# Side-chain swaps in a nanobody designed against a DUF6876 domain-containing protein

The target is a DUF6876 domain-containing protein from Arsenicibacter rosenii, and the sequence used may cover just one domain of it. The site combines a largely hydrophobic helical surface with neighbouring strand and loop segments, and includes several acidic side chains.

Target sequence: MTPAEKADHLTKELRRFTGTVTWFRHILFPKYLYTEGVRFLAEEAEAYWLIEMIFAFQTKPVIRNAGYFQAWDLIVHDNKTATLTCENGNCDLVFTHHLTFTDFPLPKVKMFFIHDTLLLTSEY

The binder is a 116-residue nanobody (VHH).

Starting sequence: EVQLQASGGGLVQAGGSLRLSCAASRSLSSFPFLGWYRQAPGKQRELVASILYDGLTFYPDSVKGRFAISRDNAENTVYLQMNSLKPEDTAVYYCNTRDKKGRNFWGQGTQVTVSS

Residues are numbered sequentially along each chain, not by an antibody scheme. All structures and binding effects described here are predicted by computation, and none is measured. Each candidate is made from, and compared with, the parent sequence, meaning the best design up to that point.

In the starting model, the binder's CDR1 rests against target Leu28 and Trp49, with framework residues meeting target Leu28 and Phe29. CDR2 covers target Trp49, Met53, Ala56 and Phe57 in the helical region and reaches His97 and Phe101. CDR3 faces the target's acidic Glu46, Glu52 and Asp103.

## R98Y

The R98Y candidate is predicted to bind more weakly than the starting sequence, which remains the parent. Binder Arg98, in CDR3, lies against target Leu28 and forms a salt bridge with target Glu52. Tyrosine could offer hydrophobic contact but has no positive charge, so losing the ion pair is a plausible cause. The candidate has no reliably modelled binding position in which to check this.

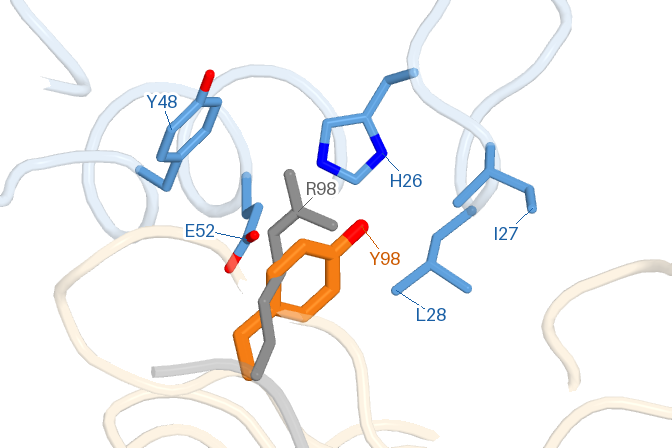
R98Y beside target Leu28, Tyr48 and Glu52, with the old side chain in gray, the new one in orange and target residues in blue. These views use one predicted model apiece and draw its polar contacts as dashes; only those that persist from model to model count as bonds in the text.

## L52S, Y53L and K100F

This candidate comes out far behind in the prediction and is dropped. In the parent's CDR2, Leu52 contacts target Met53, while Tyr53 leans on target Trp49 and hydrogen-bonds to the backbone of target Phe101. Binder Lys100, in CDR3, touches target Glu46 and pairs with Asp103. The swaps remove hydrophobic surface, a hydroxyl and a charge at once. The resulting complex is uncertain, and no single swap can be blamed.

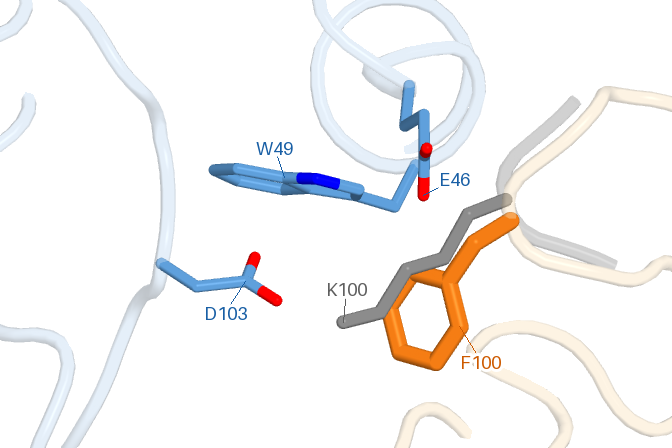
K100F, overlaid on the parent's pose, near target Glu46, Trp49 and Asp103.

## D54F, R98S and K100H

Together these swaps underperform badly in silico, leaving the parent unchanged. Phenylalanine cannot make the hydrogen bond from binder Asp54, in CDR2, to target His97. Serine and a mostly neutral histidine are poor substitutes in the salt bridges to target Glu52 and Asp103. Any of these losses could matter, and the model finds no dependable placement for the nanobody.

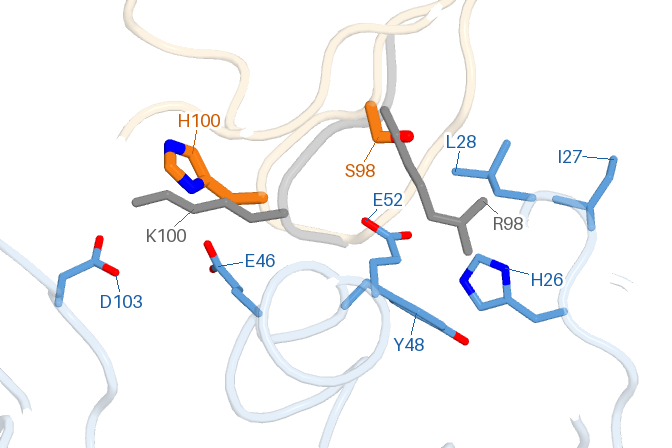
R98S and K100H, superposed on the parent's pose, with target Leu28, Glu46, Glu52 and Asp103.

## D54S, F58V and K100Y

The candidate is predicted to bind much worse and is set aside. Binder Phe58, in CDR2, covers target Ala56 and Phe57, a surface the smaller valine may struggle to span. Serine shortens the binder's reach toward target His97, and tyrosine removes the charge facing target Asp103. These explanations rest on the parent's contacts, since the new arrangement is unresolved.

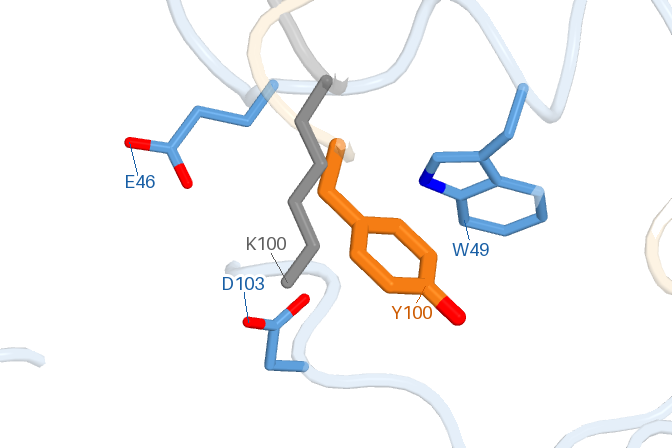
K100Y near target Glu46, Trp49 and Asp103.

## K100P

On its own, K100P is predicted to bind far more weakly, so the parent stays. Proline can neither reach along target Glu46 nor form lysine's salt bridge with target Asp103. It also restricts the backbone and may reshape CDR3. With no trustworthy model of the complex, the effects of charge and loop shape cannot be separated.

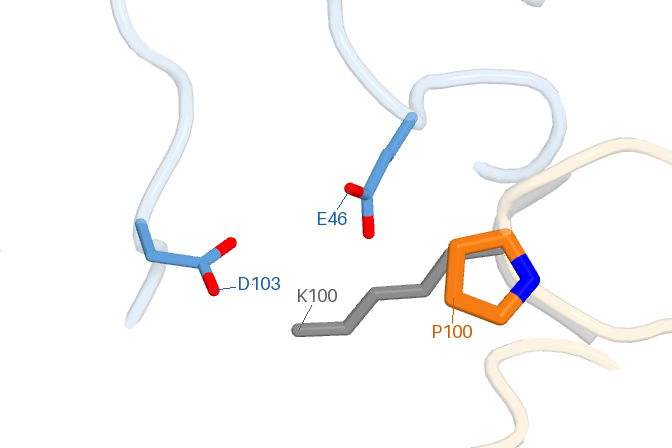
K100P with target Glu46 and Asp103.

## D54G and G102I

This pair falls well behind in the prediction and is not kept. Glycine deletes the binder side chain that hydrogen-bonds to target His97. In CDR3, Gly102 only grazes target Tyr48, and a bulky, branched isoleucine could crowd that spot or stiffen the loop. The docking is too uncertain to distinguish these possibilities.

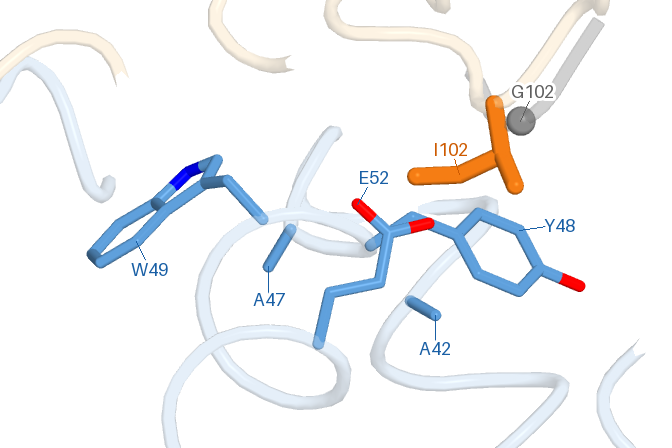
G102I, laid onto the parent's pose, near target Tyr48, Trp49 and Glu52.

## D54E and F58Y

The candidate with D54E and F58Y is predicted to bind more tightly and becomes the parent sequence. Where binder Asp54 bonds to target His97, Glu54 instead lies along target Leu99 and Thr100. It hydrogen-bonds to the Thr100 side chain and to the backbone of target Thr100 and Phe101. The extra methylene appears to bring the carboxylate within reach of this loop.

Binder Tyr58 retains the contact with target Ala56 and exchanges Phe57 for Phe29 and Thr59. Binder Tyr53 also spreads onto target Met53 and Leu99. In return, the binder's Pro32, Leu47 and Leu52 loosen or lose their contacts with target Trp49, Phe29 and Met53, respectively. The new hydrogen bonds are an attractive explanation, but the gain belongs to both swaps together.

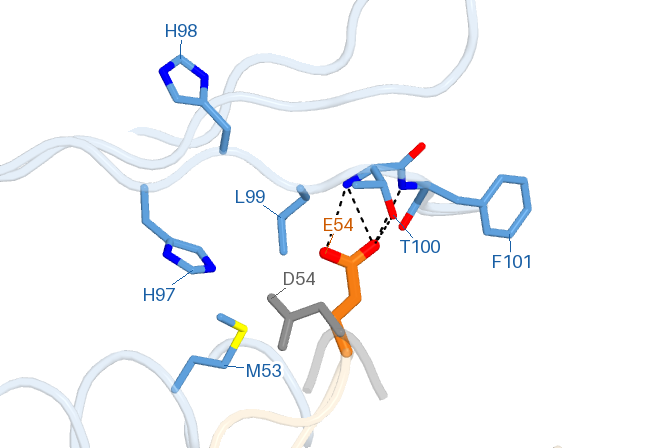
D54E with target His97, Leu99, Thr100 and Phe101.

## P32T, L56V and G102E

These swaps outperform the parent in silico, and all three are carried forward. In CDR1, Thr32 sits against target Trp49, which Pro32 now only brushes. In CDR2, Val56 keeps leucine's contacts with target Met53 and Phe57. In CDR3, Glu102 settles onto target Tyr48, although its negative charge lies close to that of target Glu52.

Binder Lys100 and Lys101 both gain salt bridges with target Glu46, while framework Tyr37 leaves target Leu28. The added packing and ion pairs may outweigh the repulsion, but the individual contributions are unknown.

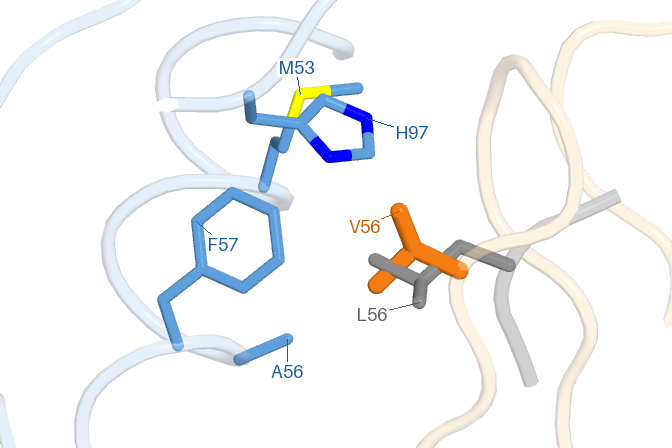
L56V beside target Met53, Ala56 and Phe57.

## K100H

Made alone, K100H is predicted to bind much worse and is discarded. Binder Lys100 bridges target Glu46 and Asp103, whereas the shorter, mostly uncharged histidine merely rests on target Phe101. Binder Leu47 gains contact with target Leu28, and binder Glu102 moves away from target Glu52 to touch Glu46 and bond to the Tyr48 backbone. These adjustments do not compensate. As with proline, the result suggests that this acidic patch favors a long, positive side chain.

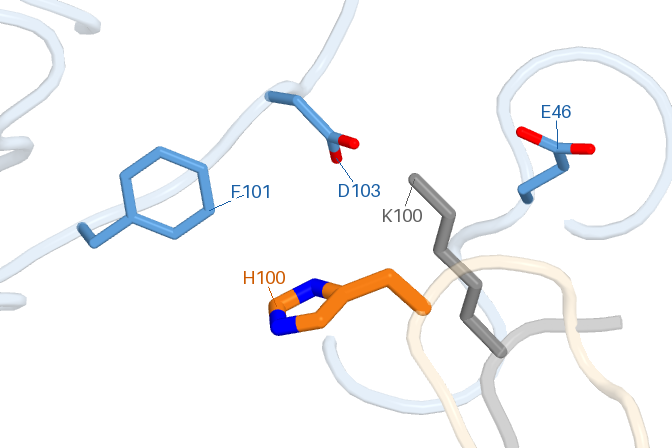
K100H among target Glu46, Phe101 and Asp103.

## K101Y

K101Y underperforms by a wide margin in silico, and the parent keeps its lysine. Binder Lys101, in CDR3, forms a salt bridge with target Glu46, which the tyrosine scarcely reaches. The neighbouring Lys100 also loses its packing and salt bridge with Glu46. The two lysines therefore seem to engage this glutamate jointly, so that replacing one can disturb the other.

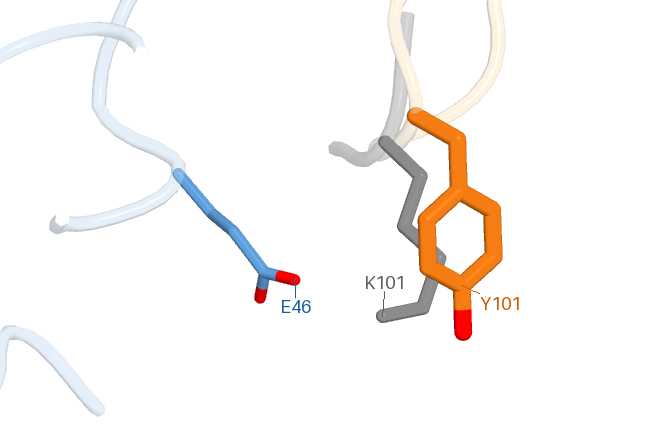
K101Y next to target Glu46.

## L52M, Y53R and E54D

This CDR2 candidate is predicted to bind far more weakly and goes no further. Binder Leu52 now lies against target Glu52, and methionine changes the shape of that contact. Arginine removes the ring that covers target Trp49, Met53 and Leu99, while aspartate shortens the reach toward target Thr100 and Phe101. The last two changes look costly, but none is isolated and the binding mode is undetermined.

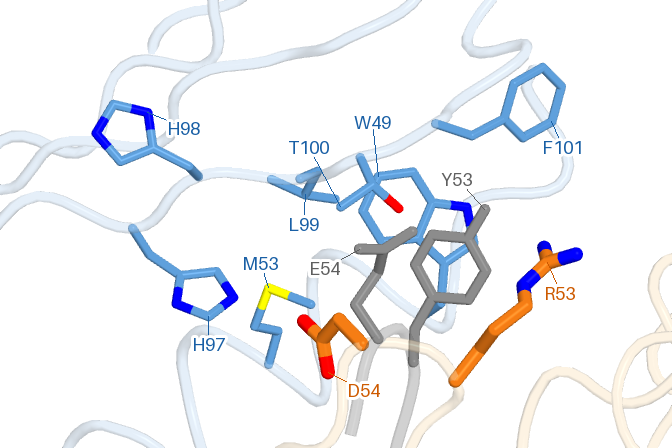
E54D and Y53R, overlaid on the parent's pose, with target Trp49, Met53, Leu99, Thr100 and Phe101.

## T32F, Y53N and V56I

The prediction puts this candidate far behind, so the parent holds. Phenylalanine adds considerable bulk where binder Thr32 meets target Trp49, and isoleucine adds a little where binder Val56 meets target Met53 and Phe57. Asparagine gives up the broad hydrophobic face of binder Tyr53. Crowding, lost packing or both could be responsible, as no credible complex emerges.

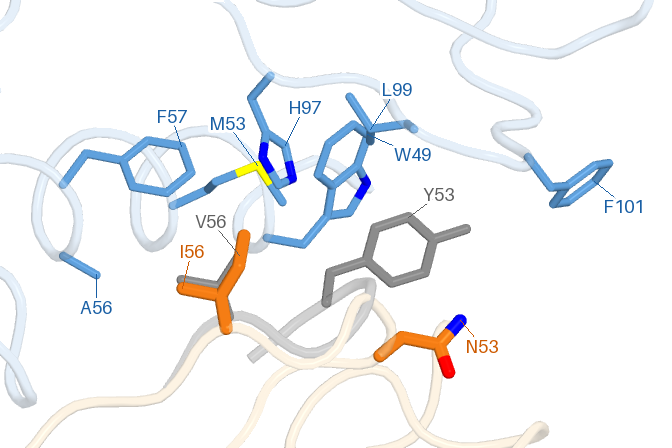
Y53N and V56I, placed on the parent's pose, near target Trp49, Met53, Phe57 and Leu99.

## E54L, V56I and E102I

The candidate is predicted to bind much worse and is not adopted. Leucine cannot reproduce the hydrogen bonds from binder Glu54 to target Thr100 and Phe101. The isoleucines alter the fit against target Met53 and Phe57, and against target Tyr48. Removing the charge near target Glu52 does not rescue the combination, whose position on the target remains unclear.

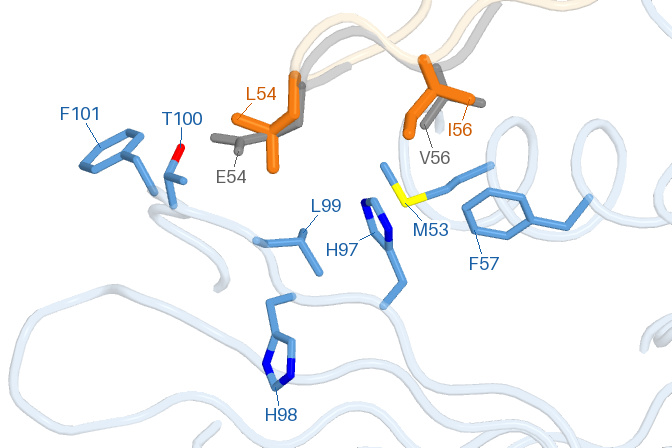
E54L and V56I with target Met53, Phe57, Leu99, Thr100 and Phe101.

## Y53L

Y53L alone comes out far behind in the prediction, and tyrosine is retained. Leucine still touches target Trp49 but loses Met53, Leu99 and the hydrogen bond to the target's Phe101 backbone. Binder Glu54 loses its bond to that backbone too. Hydrophobicity alone thus appears insufficient here: tyrosine supplies both a wide ring and a hydroxyl, linking the helical surface to the adjacent strand and loop.

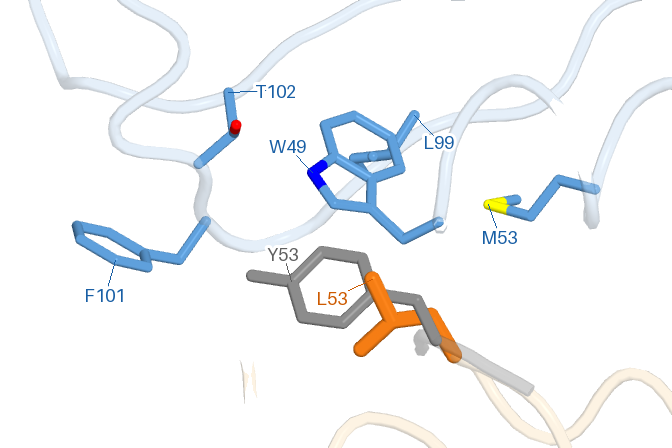
Y53L among target Trp49, Met53, Leu99 and Phe101.

## T57L

T57L is predicted to bind better and becomes the parent sequence. Neither threonine nor leucine at this CDR2 position makes a persistent contact with the target. Binder Glu54 even loses its hydrogen bond to the target's Phe101 backbone, which suggests that this bond is dispensable. The contacts do not explain the gain, though an effect on the binder's own loop shape is possible.

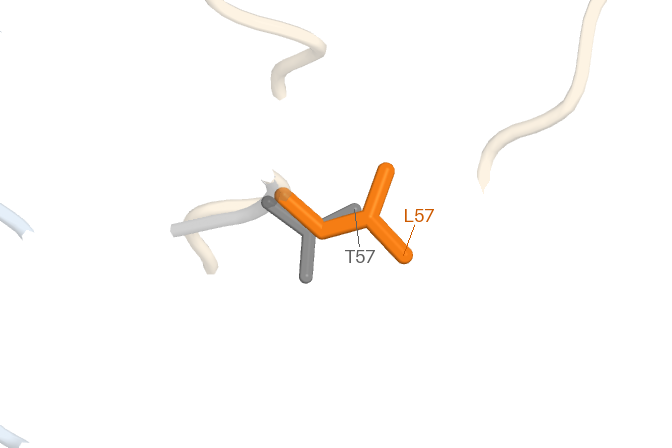
T57L, with no target residue close enough to be drawn.

## N104E

N104E is predicted to bind about as well as the parent and is not carried forward. Neither asparagine nor glutamate at this CDR3 position engages the target consistently. The added charge probably sits too far from the target's acidic residues to matter.

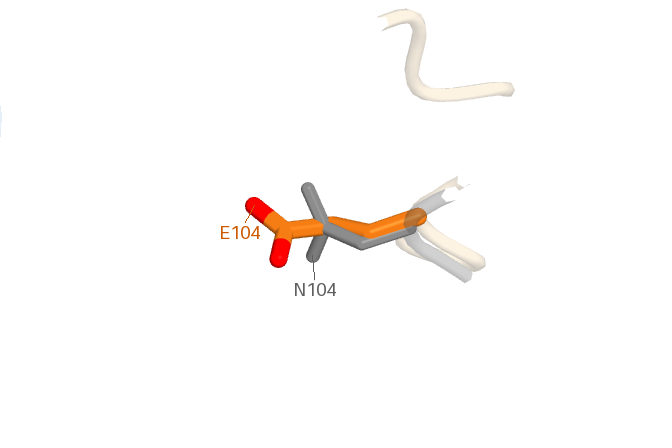
N104E, with no target residue near enough to show.

## T32N and L52P

This pair underperforms heavily in silico, leaving the parent in place. Asparagine lacks the methyl group that may help binder Thr32 fit against target Trp49. Proline removes the leucine that contacts target Glu52 and may distort the backbone leading into binder Tyr53 and Glu54. The candidate cannot be placed with confidence, so both explanations are tentative.

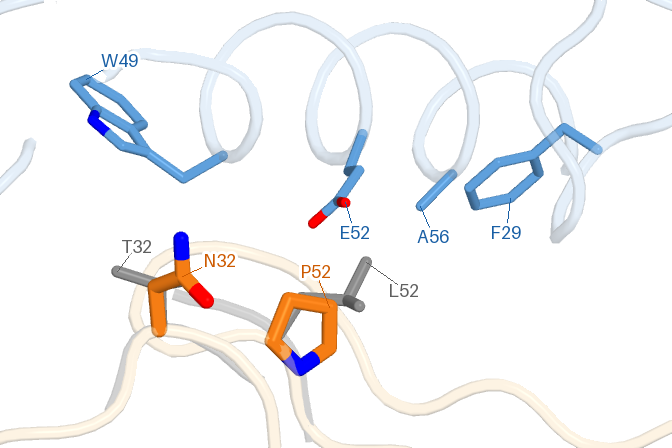
T32N and L52P, superposed on the parent's pose, near target Phe29, Trp49, Glu52 and Ala56.

## The resulting design

The best design overall carries P32T, D54E, L56V, T57L, F58Y and G102E. It is predicted to bind far more tightly than the starting sequence, and its interface is modelled with confidence.

Final sequence: EVQLQASGGGLVQAGGSLRLSCAASRSLSSFTFLGWYRQAPGKQRELVASILYEGVLYYPDSVKGRFAISRDNAENTVYLQMNSLKPEDTAVYYCNTRDKKERNFWGQGTQVTVSS

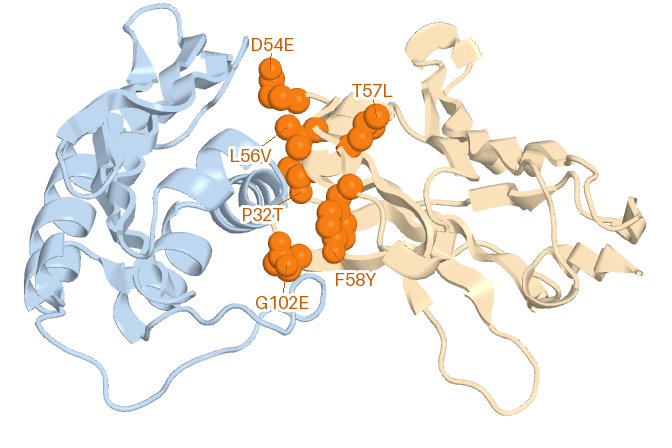
The final complex, with the target in pale blue, the binder in pale orange and the side chains that differ from the start as orange spheres.

## What the predictions favor against this target

At the target's acidic residues, the predictions favor long, positive side chains in CDR3. Binder Arg98 pairs with target Glu52, Lys100 with Glu46 and Asp103, and Lys101 with Glu46. Single swaps support all three positions, with the largest predicted losses at the lysines.

In CDR2, they favor Tyr53, whose ring covers target Trp49, Met53 and Leu99 and which hydrogen-bonds to the Phe101 backbone. Binder Glu54 suits the polar groups of target Thr100, and binder Tyr58 offers an aromatic face to target Phe29 and Thr59, although these two are supported only as a pair.

Around this core, compact binder Thr32 and Val56 fit against target Trp49 and Met53/Phe57, while binder Phe33, Leu52 and Glu102 contact target Leu28, Glu52 and Tyr48. Their individual values are untested. Leucine is favored at binder position 57 despite making no steady contact.

The predictions argue against neutral replacements for the CDR3 charges and against losing the aromatic ring and hydroxyl at position 53. With less certainty, they also disfavor shortening Glu54, making it hydrophobic, or placing proline at binder position 52.